Student: The target is a bacterial HicB-like antitoxin domain-containing protein.

Its sequence: MAIILKERATALTAIVEPSDGKYVIVCPELDLAAEGDTLEAAFEDLIEMAIDYAEQYMEEYDRFSQSPNRAAHAPFIQAIHAMGSKEHVKTLFT

The starting nanobody: QLQLQESGPGLVKPSETLSLTCTVSGGSISSGAYFWGWIRQPPGKGLEWIGHIFYTGRAGYEPSLENRVTISVDTSKNQFSLKLSSVTAADTAVYYCARERYWPRPLHRGQGTLVTVSS

Folding the sequences together gives this model.
Amino acid sequence: MAIILKERATALTAIVEPSDGKYVIVCPELDLAAEGDTLEAAFEDLIEMAIDYAEQYMEEYDRFSQSPNRAAHAPFIQAIHAMGSKEHVKTLFT
Amino acid sequence: QLQLQESGPGLVKPSETLSLTCTVSGGSISSGAYFWGWIRQPPGKGLEWIGHIFYTGRAGYEPSLENRVTISVDTSKNQFSLKLSSVTAADTAVYYCARERYWPRPLHRGQGTLVTVSS
Repeated sequence: MAIILKERATALTAIVEPSDGKYVIVCPELDLAAEGDTLEAAFEDLIEMAIDYAEQYMEEYDRFSQSPNRAAHAPFIQAIHAMGSKEHVKTLFT
Repeated sequence: QLQLQESGPGLVKPSETLSLTCTVSGGSISSGAYFWGWIRQPPGKGLEWIGHIFYTGRAGYEPSLENRVTISVDTSKNQFSLKLSSVTAADTAVYYCARERYWPRPLHRGQGTLVTVSS
């Protein structure tokens, strides 16, 4: 586990596009999508979703980390879990 | 409001391919905020997640099924589909399509359709 937490360069991506009068924001590293009436609202929704997903992932870590479609999420999940706060988790996004 | 409706054959022979379609109304698949998924409930068992697809075509599948499952999306028809190949009696279940924000928590699901695998 220590090896996975050694790197801060594991940055998450937020890809934004307008859609139907809202903003859609996608994090491809975690396969998450969120939306909001403003860019800030969409980003806040994405952050809350990422934290919630990370908590669920850690509760069933062996199951999620062995899934071919979810295994690649593990380093990002561990980084999110280690941050401990919403404000710190935001720093993982570029 | 958003509605999801499953359609497809209720009876499939062993070794053949189970094929279902979900028609979405009251919302657009290509809105970009959601994943579109399939779940099932075998008789006397709990719900099992099968997989999902994002409107761009990116799909994710339950590991035990991934060699037999394909989920596709057709945004022009506002539909997404499930194909599960080489079925056995163990694939008998009520199949639901669903809208998800992230796996494994569906936000909305259809009424479900029973698919029986039998000779």

All structures and binding effects here come from computational prediction, not laboratory measurement.

Would changing binder tyrosine 55 to arginine and arginine 58 to methionine, numbering sequentially along the chain, make it bind any differently?

Tutor: Yes, it is predicted to bind more strongly. In CDR2, Tyr55 only grazes target Glu17, whereas positively charged Arg55 forms a salt bridge with it. Met58 trades a salt bridge with target Asp31 for packing, and CDR1 gains contacts with target Ser19, Asp20 and Val24. Neither change can be credited alone, and both enter the baseline, the best design so far.

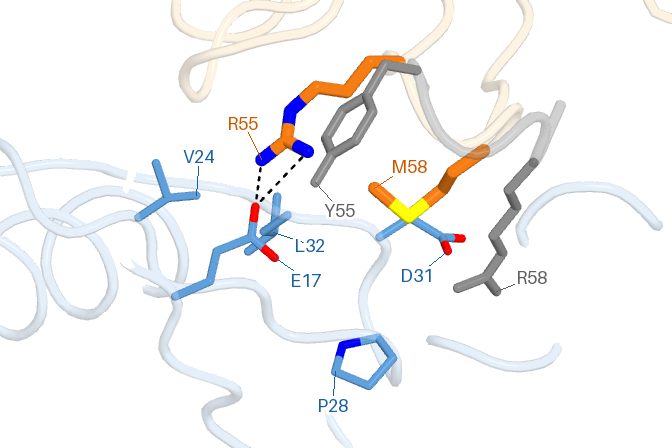
Tyrosine 55 to arginine and arginine 58 to methionine, with old side chains gray, new ones orange and target residues, including Glu17 and Asp31, blue. The close-ups each come from a single predicted structure, whose polar contacts are dashed; only those that persist from model to model count as bonds in the text.

Student: Tighter or looser binding after methionine 58 to asparagine?

Tutor: Looser, by prediction, so methionine stays. Asparagine hydrogen-bonds to target Asp31 instead of packing against it, and binder Gly32 loses its backbone bond to target Ser19. Packing may matter more here than a polar bond.

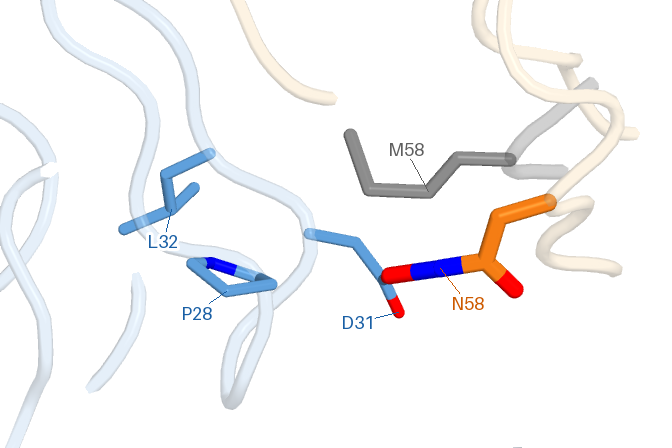
Methionine 58 to asparagine, beside target Asp31 and Leu32.

Student: Suppose we change tyrosine 102 to phenylalanine. Would this become a poorer binder?

Tutor: No, a better one in the model, and it becomes the baseline. In CDR3, Tyr102 rests against target Met49, while phenylalanine also reaches Asp52 and Tyr53. Removing the hydroxyl probably lets the ring settle into this largely nonpolar patch.

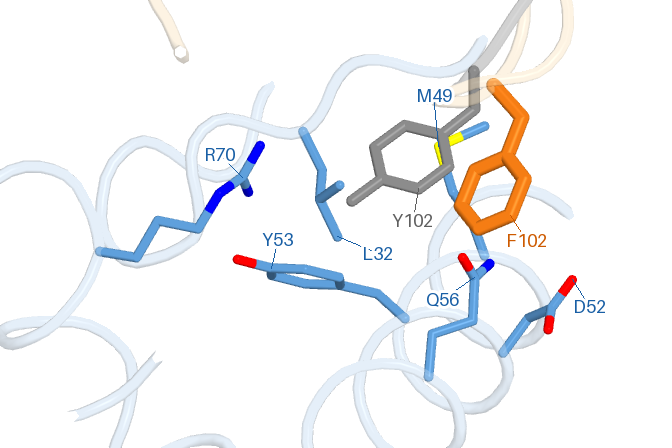
Tyrosine 102 to phenylalanine, with target Met49, Asp52 and Tyr53.

Student: Is binding gained or reduced with phenylalanine 35 to tyrosine?

Tutor: Predicted binding is reduced, so phenylalanine remains. This CDR1 ring lies against target Leu32 and Ala33. Tyrosine hydrogen-bonds to the target backbone at Asp31 and Ala33, but keeps only the Leu32 packing. Those bonds may not repay the cost of taking a hydroxyl out of water.

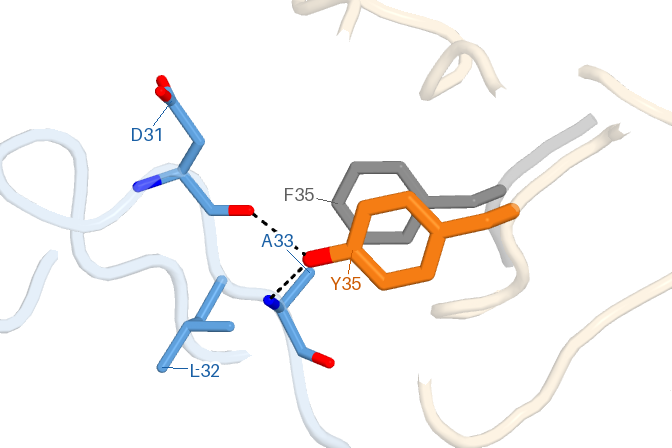
Phenylalanine 35 to tyrosine, with target Asp31, Leu32 and Ala33.

Student: So if I change glycine 60 to aspartate and tryptophan 103 to leucine, does binding go down?

Tutor: No, it is expected to hold about steady, and the baseline stands. Gly60 in CDR2 only brushes target Asn69, while aspartate packs against target Asp31 and Arg70, bringing its negative charge near that of Asp31. In CDR3, Trp103 touches target Tyr53, Gln56 and Phe64, and leucine keeps only Tyr53. Binder Arg105 also loses its salt bridge. Gains and losses may cancel.

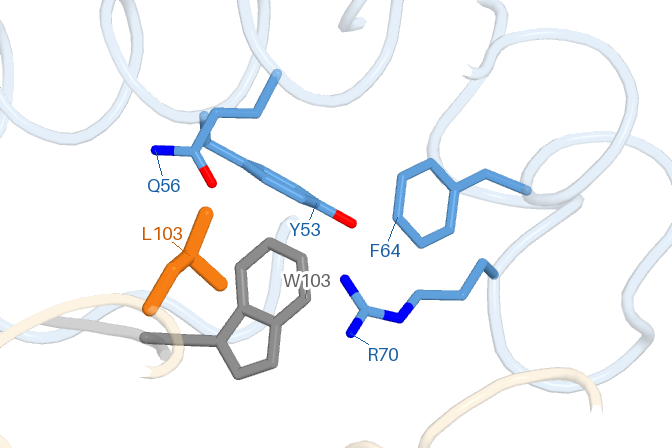
Tryptophan 103 to leucine, with target Tyr53, Gln56 and Phe64.

Student: Would glycine 32 to asparagine with tyrosine 61 to aspartate bind any differently from the baseline?

Tutor: Yes, far more weakly by prediction, so neither is kept. Binder Gly32 sits lightly against target Ser19, Val24 and Glu35, and binder Tyr61 makes a backbone hydrogen bond with target Asn69. The changed binder cannot be placed reliably, so contacts cannot explain the loss.

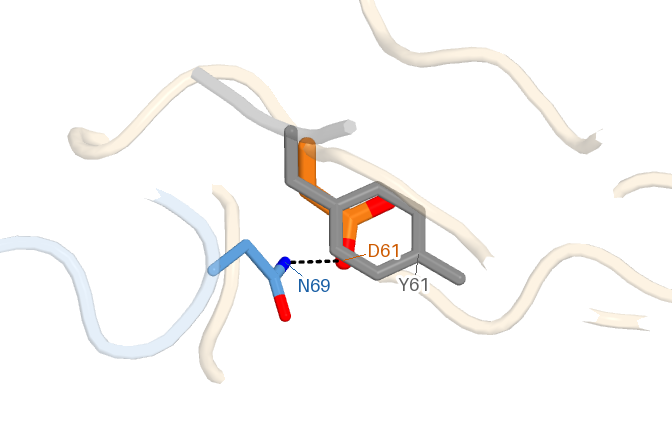
Tyrosine 61 to aspartate, near target Asn69.

Student: Tighter or looser after arginine 105 to serine?

Tutor: Looser in the model, so arginine stays. It forms a salt bridge from CDR3 to target Asp52, whereas short, neutral serine finds no lasting contact. The charge pair probably helps, although the design with Asp60 and Leu103 loses it without a net cost.

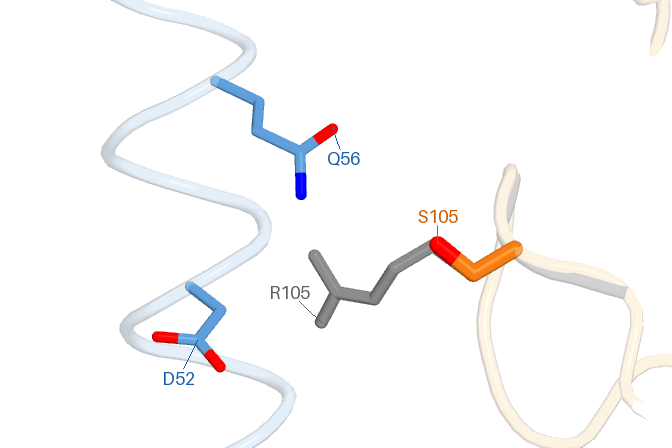
Arginine 105 to serine, with target Asp52 and Gln56.

Student: Suppose we change arginine 101 to tyrosine and tryptophan 103 to aspartate. Is that a poorer binder?

Tutor: Yes, it is predicted to be much poorer, and both are dropped. In the baseline, binder Arg101 pairs with target Asp45, and binder Trp103 covers an aromatic patch. Removing a positive charge and adding a negative one may suit this acidic target badly, but the new placement is too uncertain to interpret.

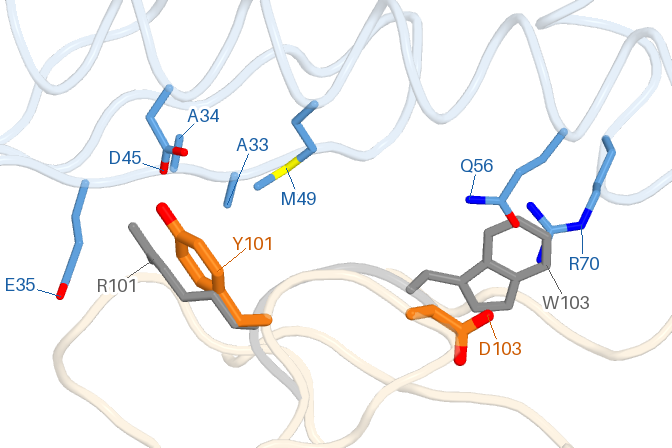
Arginine 101 to tyrosine and tryptophan 103 to aspartate, overlaid on the earlier pose, with target Asp45, Gln56 and Arg70.

Student: Is binding gained or reduced with glycine 60 to leucine?

Tutor: Gained, the prediction says, and Leu60 joins the baseline. Where glycine hardly reaches target Asn69, leucine packs against target Asp31, Arg70 and His73. It seems to fill vacant space without the charge repulsion that aspartate brings.

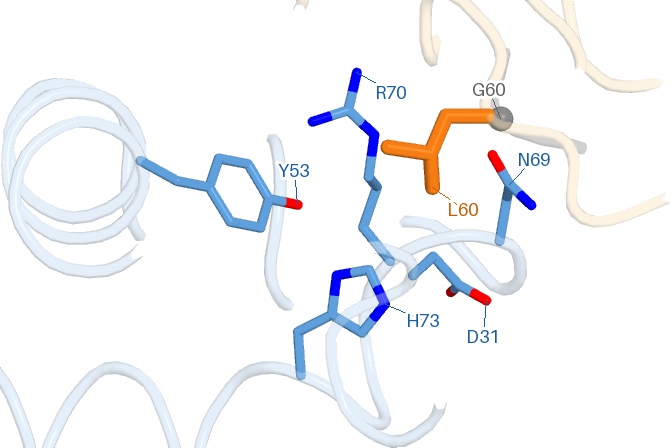
Glycine 60 to leucine, with target Asp31, Arg70 and His73.

Student: So if I change tyrosine 34 to asparagine and leucine 60 to tryptophan, does binding go down?

Tutor: Yes, computed binding drops sharply, so neither stays. Binder position 34 loses its faint contact with target Glu35. Trp60 hydrogen-bonds to target Asp31 but gives up Arg70 and His73, and packing against target Val24, Val26 and Ser67 is lost elsewhere. Tryptophan may be too bulky, though either change could be responsible.

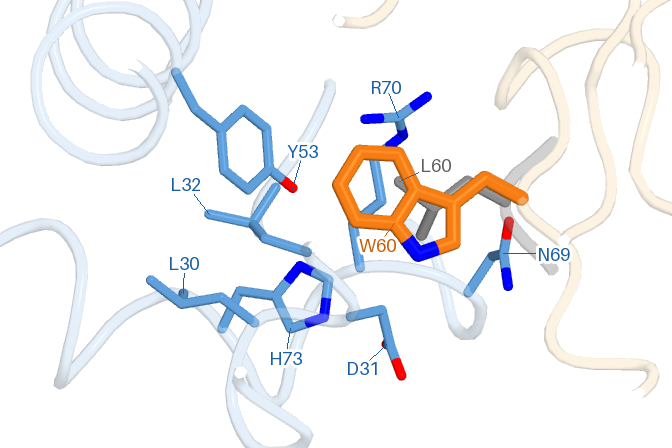
Leucine 60 to tryptophan, with target Asp31, Arg70 and His73.

Student: Would phenylalanine 54 to histidine with phenylalanine 102 to tyrosine alter binding?

Tutor: Yes, it is modelled as far weaker, and the baseline holds. In CDR2, His54 keeps target Ala33 but loses Val26. Binder Tyr102 keeps target Met49 but loses Leu32 and Tyr53, and the bridge to target Asp52 disappears. Both rings become more polar, which probably suits these hydrophobic patches less well.

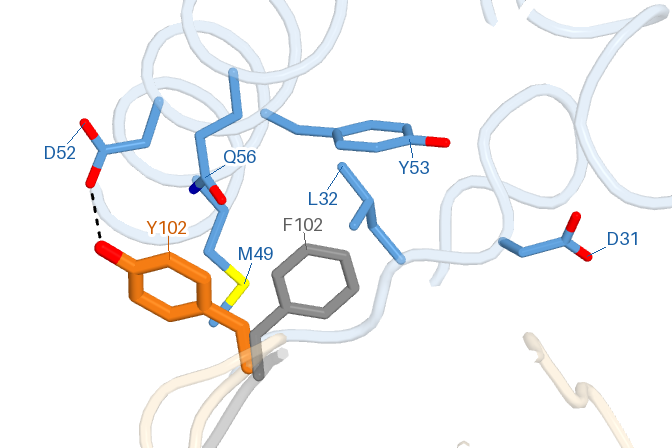
Phenylalanine 102 to tyrosine, with target Leu32, Met49 and Tyr53.

Student: Suppose we change leucine 60 to aspartate and tryptophan 103 to phenylalanine. Would the binder be poorer?

Tutor: Yes, poorer by prediction, so neither is adopted. Asp60 loses target His73 and puts a like charge beside target Asp31. Phe103 keeps target Tyr53 but exchanges Gln56 and Phe64 for Arg70. A backbone bond to target Asn69 and the bridge to target Asp52 also go.

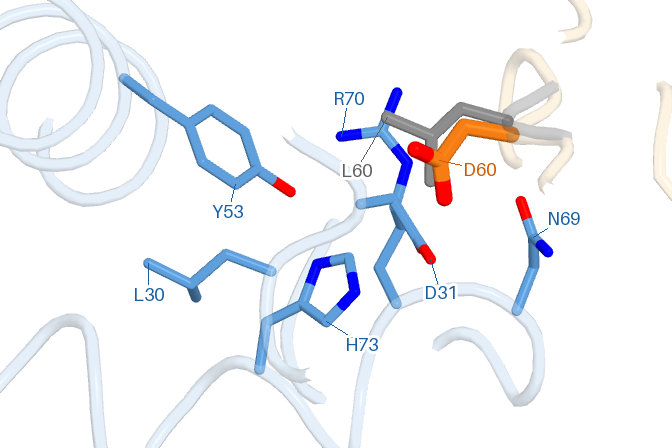
Leucine 60 to aspartate, with target Asp31, Asn69 and His73.

Student: With Leu60 in the binder, is binding gained or reduced by phenylalanine 35 to tyrosine?

Tutor: Reduced again in the model, so phenylalanine stays. Tyrosine makes the same bonds to the target backbone but loses the packing against target Leu32 and Ala33, while binder Leu60 loses target Arg70. Hydrogen bonds again appear a poor exchange for packing.

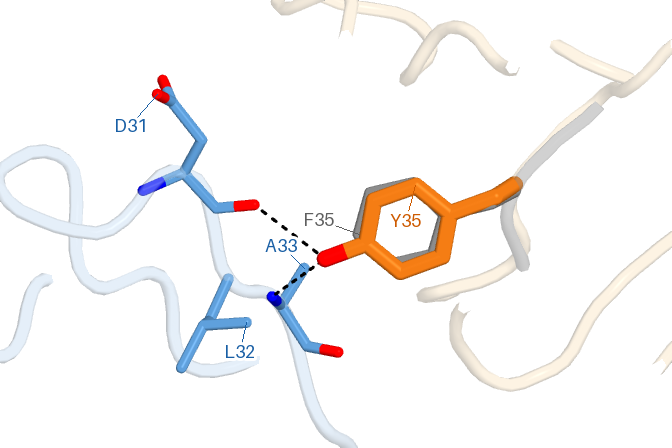
Phenylalanine 35 to tyrosine, beside target Asp31, Leu32 and Ala33.

Student: So if I change tyrosine 61 to glutamine and phenylalanine 102 to valine, does binding go down?

Tutor: Yes, it is expected to drop, and neither is kept. Gln61 retains the backbone bond to target Asn69 and adds another hydrogen bond there, though binder Ala59 loses its own. Valine only skims target Met49 and Asp52, and may be too small to replace the ring, but its effect isn't isolated.

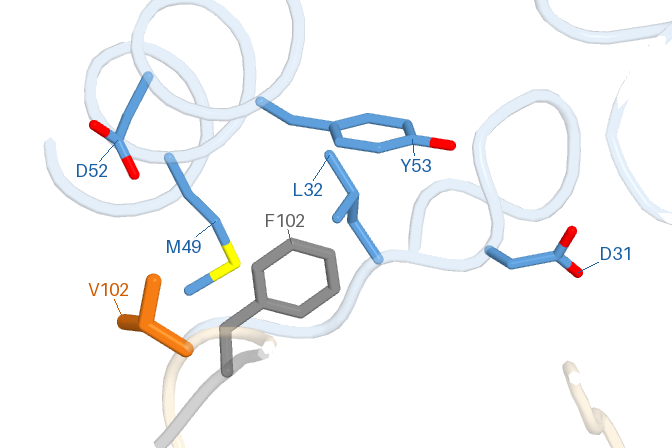
Phenylalanine 102 to valine, with target Leu32, Met49, Asp52 and Tyr53.

Student: Would tryptophan 103 to phenylalanine alone bind any differently?

Tutor: No, essentially no differently in the prediction, so tryptophan remains. The smaller ring keeps target Tyr53, and losing target Gln56 and Phe64 seems to cost little. That points to Asp60 as the likely liability when it accompanies Phe103 in the binder.

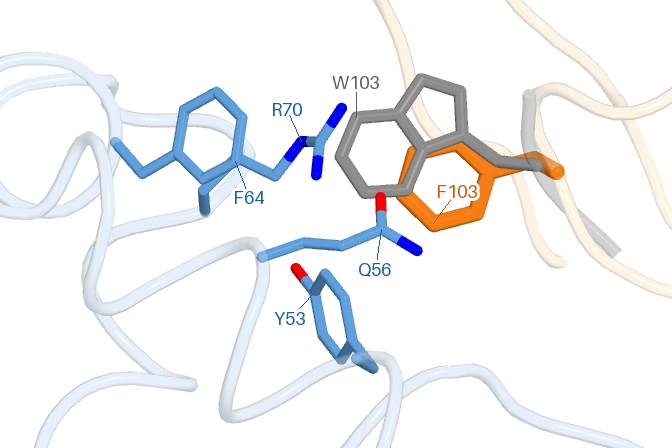
Tryptophan 103 to phenylalanine, with target Tyr53, Gln56 and Phe64.

Student: Tighter or looser after changing the binder's alanine 33 to methionine?

Tutor: Much looser, as modelled, so alanine stays. Both side chains touch target Val24, Ala33, Ala34 and Glu35, but methionine loses the backbone bond to Glu35. Binder Gly32 also loses target Ser19, and binder Phe54 loses target Val26. The longer side chain probably pushes CDR1 away from the target's strand.

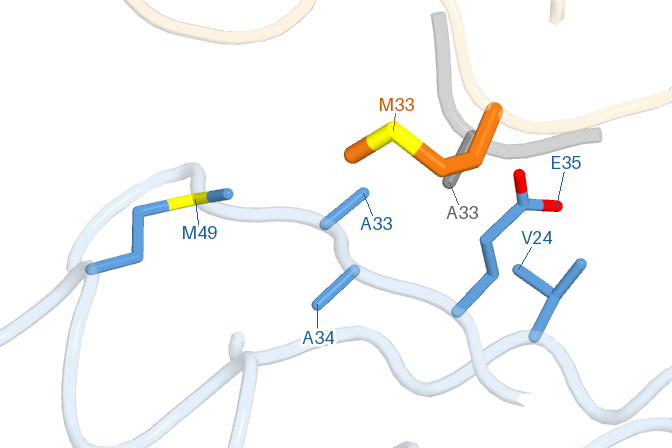
Alanine 33 to methionine, with target Val24, Ala34 and Glu35.

Student: Suppose we change phenylalanine 35 to histidine and leucine 60 to aspartate. Does that make a poorer binder?

Tutor: Yes, a far poorer one by prediction, and both are set aside. His35 bonds to the backbone of target Asp31 but loses packing against target Ala33. Asp60 again brings negative charge near target Asp31 and loses His73, and the backbone bond to target Glu35 goes. The two losses may compound each other.

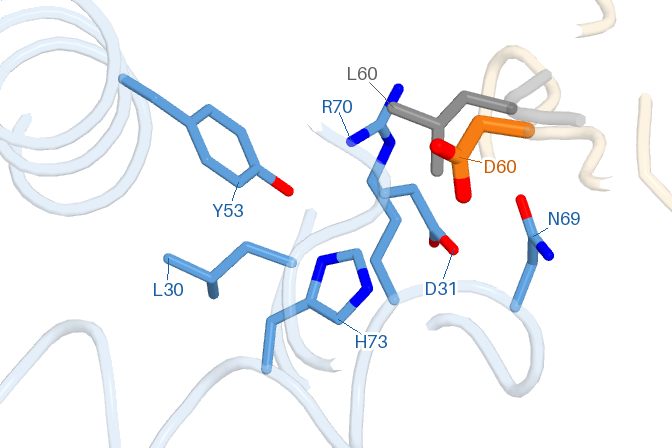
Leucine 60 to aspartate, beside target Asp31, Arg70 and His73.

Student: Which design is best overall?

Tutor: The one combining tyrosine 55 to arginine, arginine 58 to methionine, glycine 60 to leucine and tyrosine 102 to phenylalanine. It is predicted to bind far better than the start, with a confidently modelled interface.

Its sequence: QLQLQESGPGLVKPSETLSLTCTVSGGSISSGAYFWGWIRQPPGKGLEWIGHIFRTGMALYEPSLENRVTISVDTSKNQFSLKLSSVTAADTAVYYCARERFWPRPLHRGQGTLVTVSS

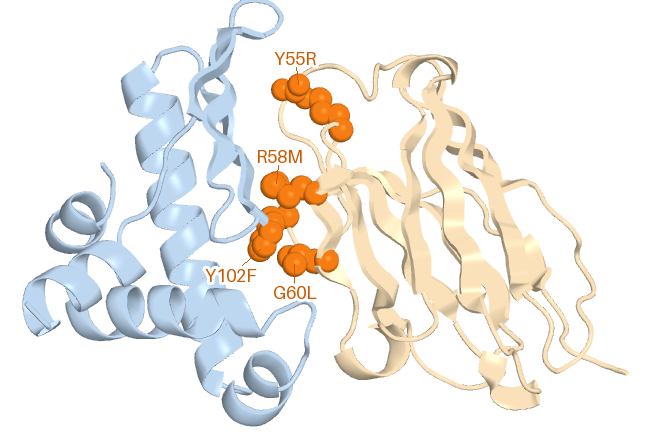
The final complex, with the target pale blue, the binder pale orange and side chains that differ from the start as orange spheres.

Student: What does this target want from a binder?

Tutor: The predictions favor nonpolar side chains of fitting size. Binder Phe35, Phe54 and Met58 cover the target's strands around Val26, Leu32 and Ala33, binder Leu60 fits beside target Arg70 and His73, and binder Phe102 meets target Met49 and Tyr53. Binder position 103 is more tolerant, accepting tryptophan or phenylalanine.

Around that core, they favor binder arginines at 55, 101 and 105, which in the final design pair with target Glu17, Glu35 and Asp52 respectively, and a small residue at binder position 33 that preserves its backbone bond. On the binder, they argue against polar rings at 35 and 102, asparagine at 58, extra bulk at 33, and replacing Leu60 with aspartate or possibly tryptophan, even where a new hydrogen bond is on offer.